# A minibinder against a helical face of an IS200-like transposase

The binder covered a mostly helical surface of its target, a bacterial transposase IS200-like domain-containing protein. On this surface, glycines lay among phenylalanines and isoleucines, forming a nonpolar patch bordered by arginines, glutamates and other polar residues.

Target sequence: MIDRIYCHIVWTTRRREALIDASLARFLCGFFRGIASQEAARILEIGMVRTHVHVLARIRPTTNVSRLLQRLKGGSAAIAGKEHRAAAGVPLKWAKGYSIHSVGVRNVAAARAYLRDQPMHHPDQVITGWEGDSPEYEAGGADEWRSEGRRRI

Starting binder, 94 residues: QNDEELARLSPEQRELYERLRDAFERGASDEEIQAIFDEILALARRKGISPRDFRFLKALFNLLIDASEAADDEARFNRYTAMLAQLFYVAFAN

Folding the sequences together gives this model.
Amino acid sequence: MIDRIYCHIVWTTRRREALIDASLARFLCGFFRGIASQEAARILEIGMVRTHVHVLARIRPTTNVSRLLQRLKGGSAAIAGKEHRAAAGVPLKWAKGYSIHSVGVRNVAAARAYLRDQPMHHPDQVITGWEGDSPEYEAGGADEWRSEGRRRI
Amino acid sequence: QNDEELARLSPEQRELYERLRDAFERGASDEEIQAIFDEILALARRKGISPRDFRFLKALFNLLIDASEAADDEARFNRYTAMLAQLFYVAFAN
């Protein structure tokens, strides 16, 4: 079975404060993808500016989305006082909640482009010194998810 | 040829990982686990962390996170999620 369930998920920093700098953005990209792989999800694209995170994720019917977001947001905020504050001086905090919208299979490419273009949509919130998300490690295309007991020849 | 994760660690790293594993299996306190993890992080900041070691630590902490969720222990869940985030930060932020 091929599960093609895609979600566009968005959340913001607390009070929309400009808290995401380049080193935090690099950490967030690695962290979000690492956690997603353990939560039956795969992140295709991450778009960020200093105040917002956009994630395009492929999920399975078994993915616990609330647990996924608890780990993504809660885990990343936890480093604010221990690791990142020394670099930025201000701890990372997220606003409560997130938005989530389904993305149709035919709209995935457009969604990826929209996420990559977040700095162009928010020119006053560009993360200086961050090279953007790097999807090259995005192993496998549409069939990276193994089908249980099914083979393609 | 012998390809073992523990055999590829320095003696110092191997001892710390074995202490952490033994602590998990004993059901040691969260404070003891935190103390061992802090030593592991300090070593990782000095010498880096290999992809294999990183994967090993992720697996151990995910077991603790899963156990905390199964016990409906939100504070413990958040503790180990935070420790795992520190590991990611050391691995990726620099």

In the starting model, binder helix 5 lay across the patch around target F27, G30, F31 and I79, while helix 4 met target Q38, R67 and R71. All structures and changes in binding were computed predictions, and none was measured experimentally. Each variant was made from, and compared with, the best design so far, here called the working design.

## Aromatic contacts and the arginine border

The first variant combined K to E at position 58, F to L at position 77 and Y to T at position 89. K58 had grazed target Q38, and F77 had rested on target Q70 and R71. Y89 had contacted target F27, I79, E83 and H84, with a hydrogen bond to H84. Predicted binding was greatly reduced, and no reliable pose emerged. Threonine probably could not span the surface that tyrosine had covered, although its effect was not isolated.

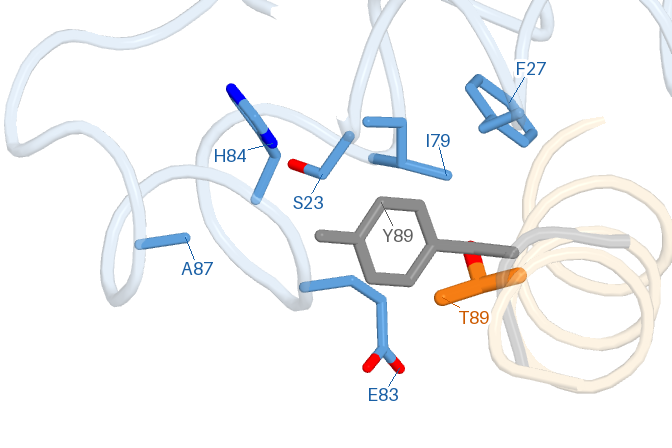
Y to T at position 89, overlaid on the earlier pose near target F27, I79 and H84, with the old side chain gray, the new one orange and target residues blue. Dashes in these pictures mark polar contacts in a single prediction; the text goes by what most predictions agree on, which may be fewer bonds.

Binder I65, which lay against target R71, was changed alone: I to Y at position 65. The modelled interface deteriorated sharply, leaving the binder's placement uncertain. The larger ring may have been hard to accommodate among the neighbors it had in this design.

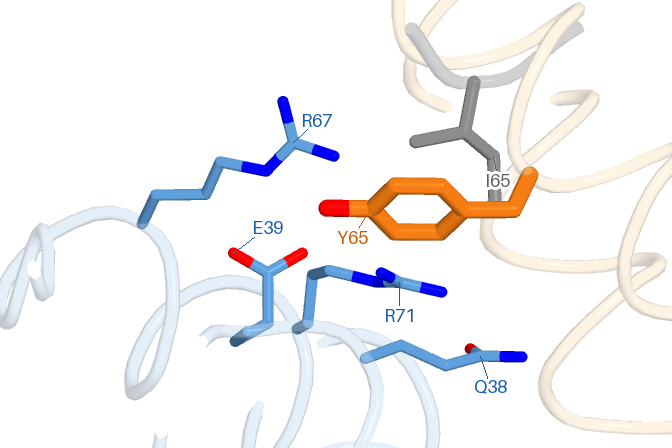
I to Y at position 65, overlaid on the earlier pose near target R67 and R71.

I to E at position 65 put an acid at the same contact with target R71. The calculation strongly disfavored it and gave no dependable pose. A complementary charge apparently could not substitute for nonpolar contact with the arginine side chain.

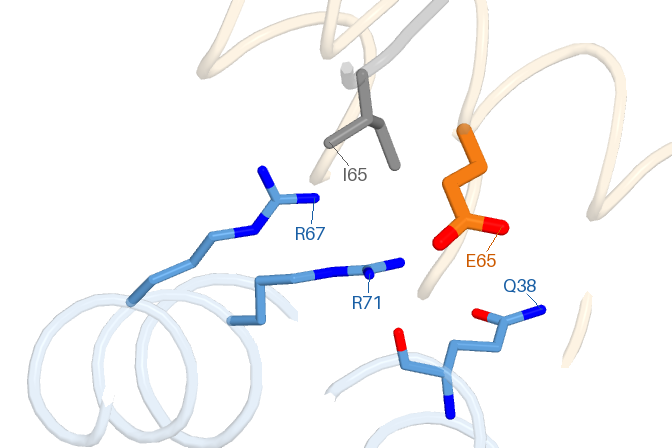
I to E at position 65, overlaid on the earlier pose near target Q38 and R71.

F to L at position 77 was then paired with F to L at position 92. The former ring had touched target Q70 and R71, and the latter had covered target G30. Predicted affinity fell steeply, and the binder could not be placed with confidence. Glycine leaves backbone exposed, which a flat ring may cover better than leucine, but either replacement could have been responsible.

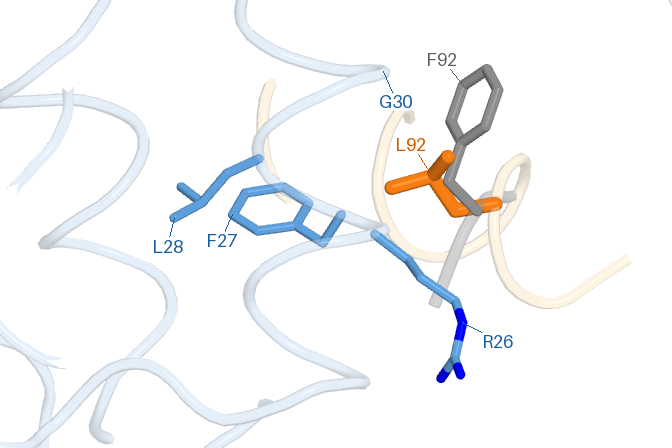
F to L at position 92, overlaid on the earlier pose near target F27 and G30.

Another variant carried E to Q at position 69, E to D at position 74 and T to S at position 81. E69 had formed a salt bridge with target R67, while E74 had only brushed target Q70, and T81 target R71 and G75. Predicted binding was essentially unchanged, so the starting sequence remained the working design. Q69 lay against R67 and hydrogen-bonded to it, D74 made no lasting contact, and S81 grazed G75. The hydrogen bond may have compensated for the lost salt bridge.

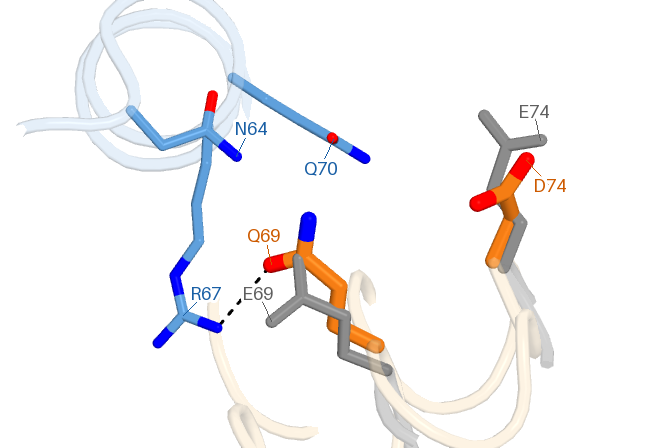
E to Q at position 69 and E to D at position 74, with target N64, R67 and Q70.

## The periphery and the face of helix 5

K to N at position 58 was combined with F to V at position 77, altering the light contact with target Q38 and the ring against target Q70 and R71. Predicted binding was greatly improved, and this became the working design. N58 only grazed target G140, and V77 had no persistent target contact.

The pose shifted, however, bringing binder F88 onto target G140, binder F92 onto target A139, and binder E69 near the like charge of target E39. Binder I65, D66 and L84 lost their respective contacts with target R71, R67 and I35. The gain may have come from this reseating, since the new side chains touched little, and neither could be credited alone.

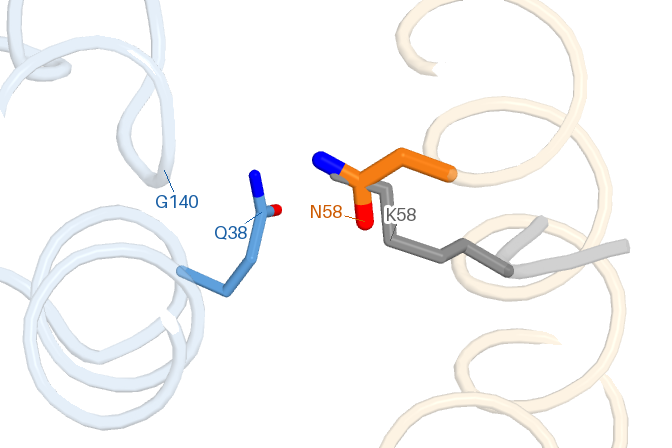
K to N at position 58, with target Q38 and G140.

In the loop after helix 5, A to E at position 93 replaced a residue that sat against target S23 and hydrogen-bonded through its backbone to target R26. Predicted affinity dropped sharply, with no reliable pose. Despite the nearby arginine, the site probably lacked room for a long, charged side chain.

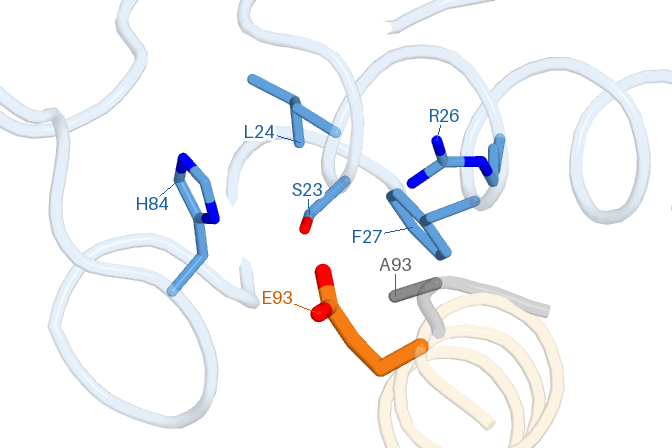
A to E at position 93, overlaid on the earlier pose near target S23 and R26.

The next variant joined N to Y at position 62, A to L at position 82 and F to R at position 88. N62 had contacted target Q38, A82 had skimmed target A78, and F88 had covered target F27, G30, F31, G34 and G140. The modelled interface deteriorated severely, and no placement was convincing. Burying arginine in the nonpolar patch was a plausible cause, although the other enlarged side chains could have contributed.

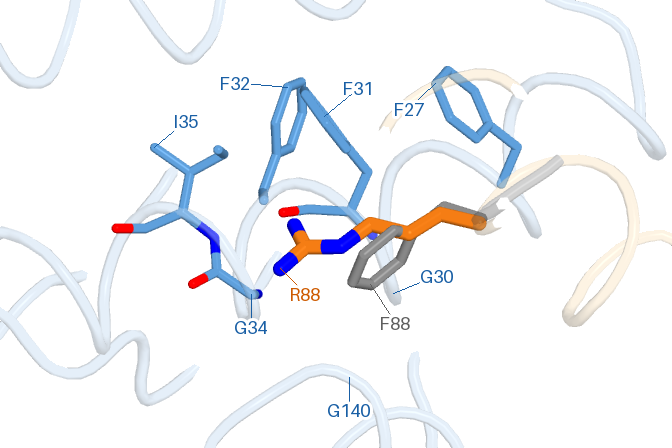
F to R at position 88, overlaid on the earlier pose near target F27, G30, F31 and G34.

T to N at position 81 changed a residue in marginal contact with target R71 and G75. Predicted affinity rose, and the replacement was carried forward. N81 lay against R71 and hydrogen-bonded to both its backbone and its side chain. Binder I65 regained target R71, binder A85 regained target G75, and binder D66 recovered its salt bridge with target R67. The amide, which both donates and accepts hydrogen bonds, probably reached partners that threonine could not.

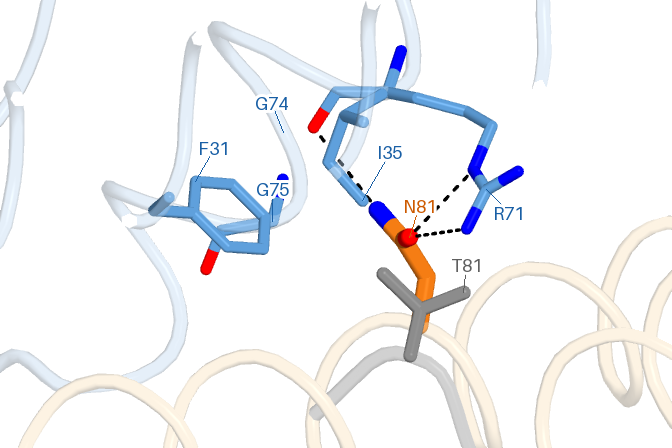
T to N at position 81, with target R71, G74 and G75.

## The binder's C-terminal region and the flank of helix 4

Q to E at position 86 came with N to Q at position 94. Q86 had rested on target E83 and hydrogen-bonded to it, whereas N94 had scarcely reached target R26. The pair was strongly disfavored by the calculation, and no trustworthy pose resulted. Repulsion between the new glutamate and E83 seemed the likeliest cause, though it was not tested separately.

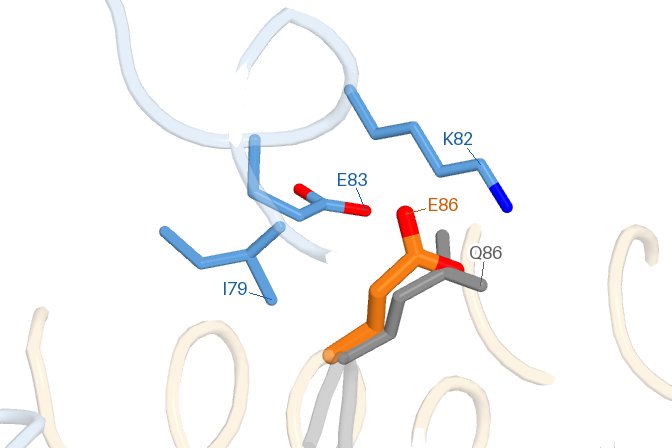
Q to E at position 86, overlaid on the earlier pose near target K82 and E83.

F to E at position 92 exchanged the ring over target G30 for a carboxylate. Predicted binding was much reduced, and the pose became uncertain. Glutamate presumably covered the glycine poorly and was costly to remove from water.

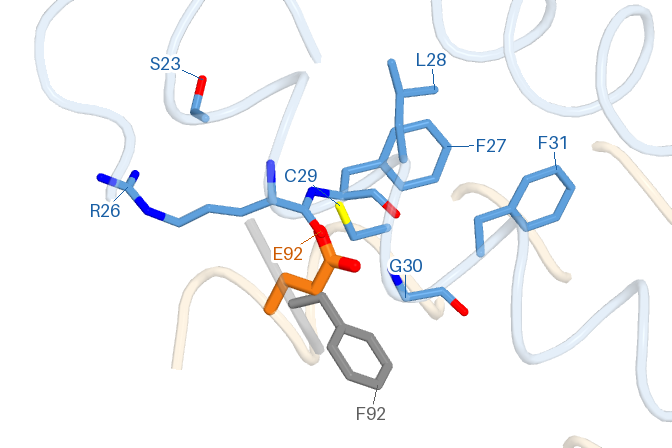
F to E at position 92, overlaid on the earlier pose near target R26, F27 and G30.

In helix 4, F to W at position 56 and A to M at position 59 enlarged residues that had no consistent target contact. Predicted affinity fell far below that of the working design, with no dependable pose. Target contacts did not explain this, though the added bulk may have disturbed the binder's own packing.

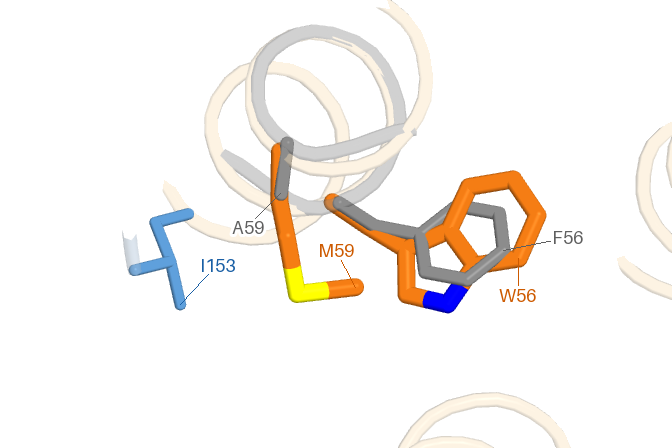
F to W at position 56 and A to M at position 59, overlaid on the earlier pose with target I153.

## In and around the glycine patch

A to P at position 82 and F to Q at position 88 altered a faint contact with target A78 and the ring over target F27, G30, F31 and G34. The modelled interface deteriorated greatly, and the binder had no well-defined placement. Proline could have distorted helix 5, and glutamine removed aromatic surface, but these effects could not be separated.

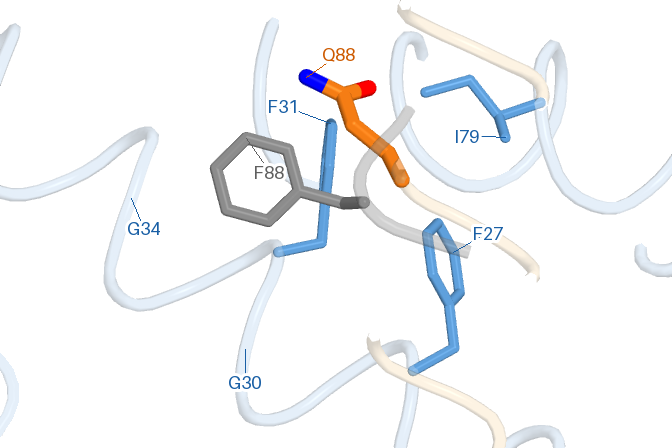
F to Q at position 88, with target F27, G30, F31 and G34.

A to P at position 93 changed the loop residue beside target S23. It was heavily disfavored by the calculation, which yielded no reliable pose. As with glutamate, the site may have been too tight, and proline also restricts the backbone.

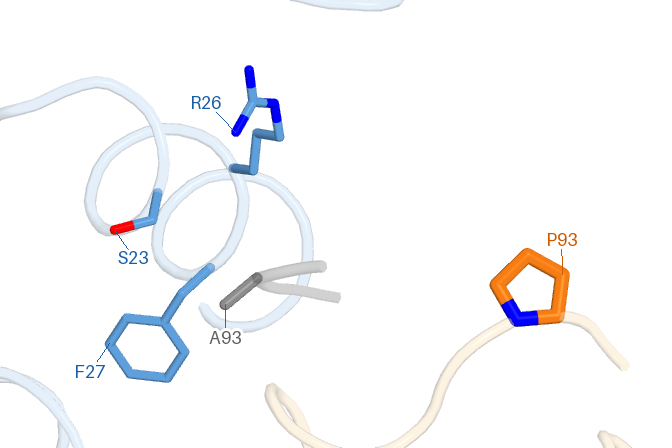
A to P at position 93, overlaid on the earlier pose near target S23 and R26.

F to W at position 92 enlarged the ring covering target G30. A large fall in predicted affinity followed. W92 lay on target R26 and F27 instead, while binder A85, Q86 and A93 lost their packing against target F27, E83 and S23, respectively. The bulkier ring seemed to displace its neighbors, suggesting that size mattered as well as aromatic character.

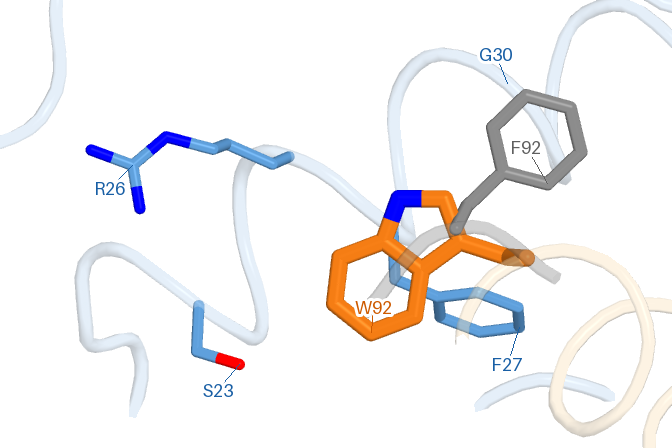
F to W at position 92, with target R26, F27 and G30.

F to Y at position 88 added a hydroxyl to the ring on target F27, G30, F31 and G34. Predicted binding was improved, and Y88 entered the working design. It retained those contacts, while binder D66 lost its salt bridge with target R67. A flat ring apparently still suited the patch, but the contacts did not explain the gain.

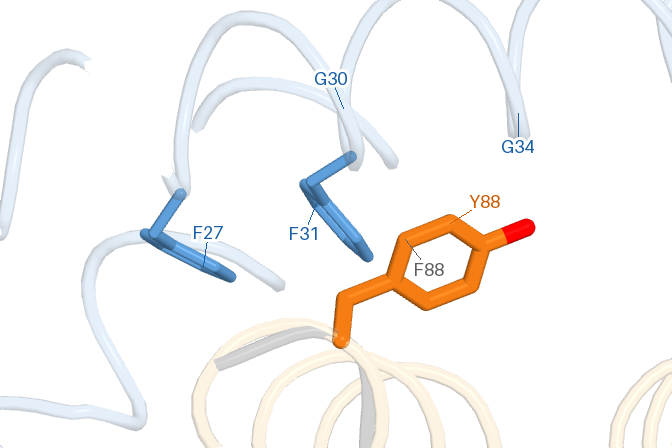
F to Y at position 88, with target F27, G30, F31 and G34.

## The middle of helix 4

One variant combined Q to M at position 1, N to S at position 62 and I to Y at position 65. Q1 had made no regular target contact, N62 had touched target Q38 and hydrogen-bonded to target R71, and I65 had leaned on R71. Predicted binding was sharply reduced, and the pose was unresolved. Serine may have been too short to preserve the contacts of N62, although the tyrosine could also have contributed.

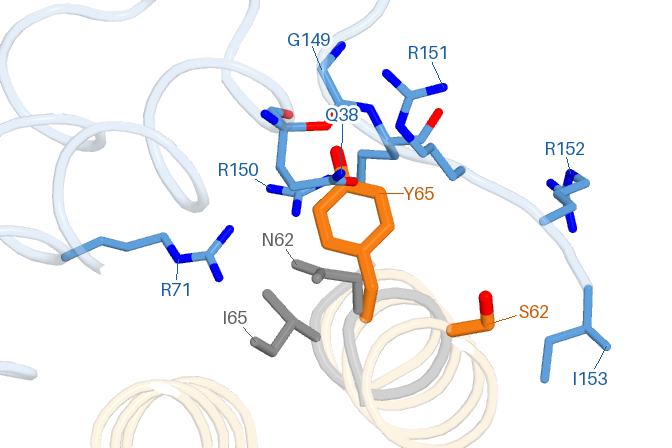
N to S at position 62 and I to Y at position 65, overlaid on the earlier pose near target Q38 and R71.

Another combined L to R at position 63, I to Y at position 65 and A to V at position 82. L63 had contacted target I153, I65 target R71, and A82, faintly, target A78. The modelled interface improved, and all three replacements were kept. R63 had no stable target contact, Y65 lay on R71, and V82 packed against target A78 and K82. Binder E74 lost a hydrogen bond to target Q70.

Valine may have filled space that alanine left open, but its contribution was not isolated. Because Y65 alone had been strongly disfavored in the starting design, its acceptance here probably depended on the other changes.

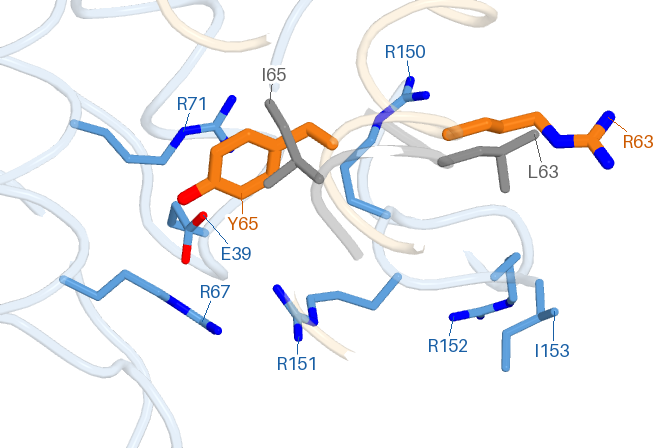
L to R at position 63 and I to Y at position 65, with target R67, R71 and I153.

## The resulting interface

This variant was the best overall, with a confidently modelled interface and predicted binding greatly improved over the start. Its retained replacements were N58, R63, Y65, V77, N81, V82 and Y88.

Final binder: QNDEELARLSPEQRELYERLRDAFERGASDEEIQAIFDEILALARRKGISPRDFRFLNALFNRLYDASEAADDEARVNRYNVMLAQLYYVAFAN

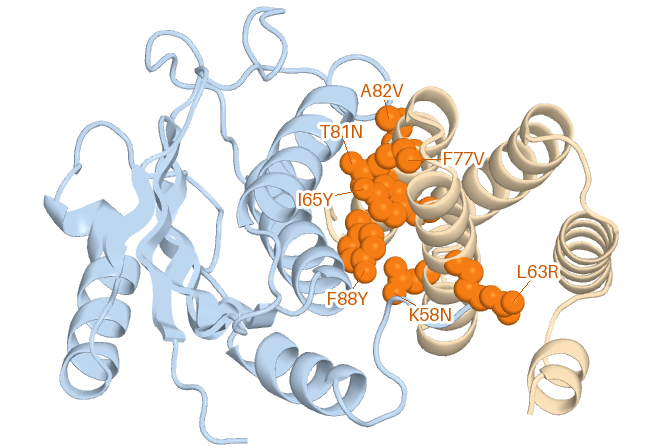
The whole final complex, with the target pale blue, the binder pale orange and side chains that differ from the start as orange spheres.

The predictions favored aromatic coverage of the target's nonpolar patch: tyrosine at binder position 88, and phenylalanine at 92 against target G30 and Y137. Binder Y89 reached target I79 and H84 but was never varied alone. Small side chains accompanied these rings, with alanine at 85 and 93 and valine at 82.

Along the polar border, the favored design directed binder N62 and N81 toward target R71, with Y65 lying against it. Binder Q86 and R45 met target E83, and binder E69 paired with target R67, although glutamine appeared tolerable there. N58 and V77 were favored together despite making little direct contact.

The calculations disfavored glutamate at binder positions 65, 92 and 93, tryptophan at 92 and proline at 93. Combined replacements argued, less directly, against an acid at 86, a nonaromatic residue at 88 or 89, loss of asparagine at 62, and extra bulk at 56 and 59.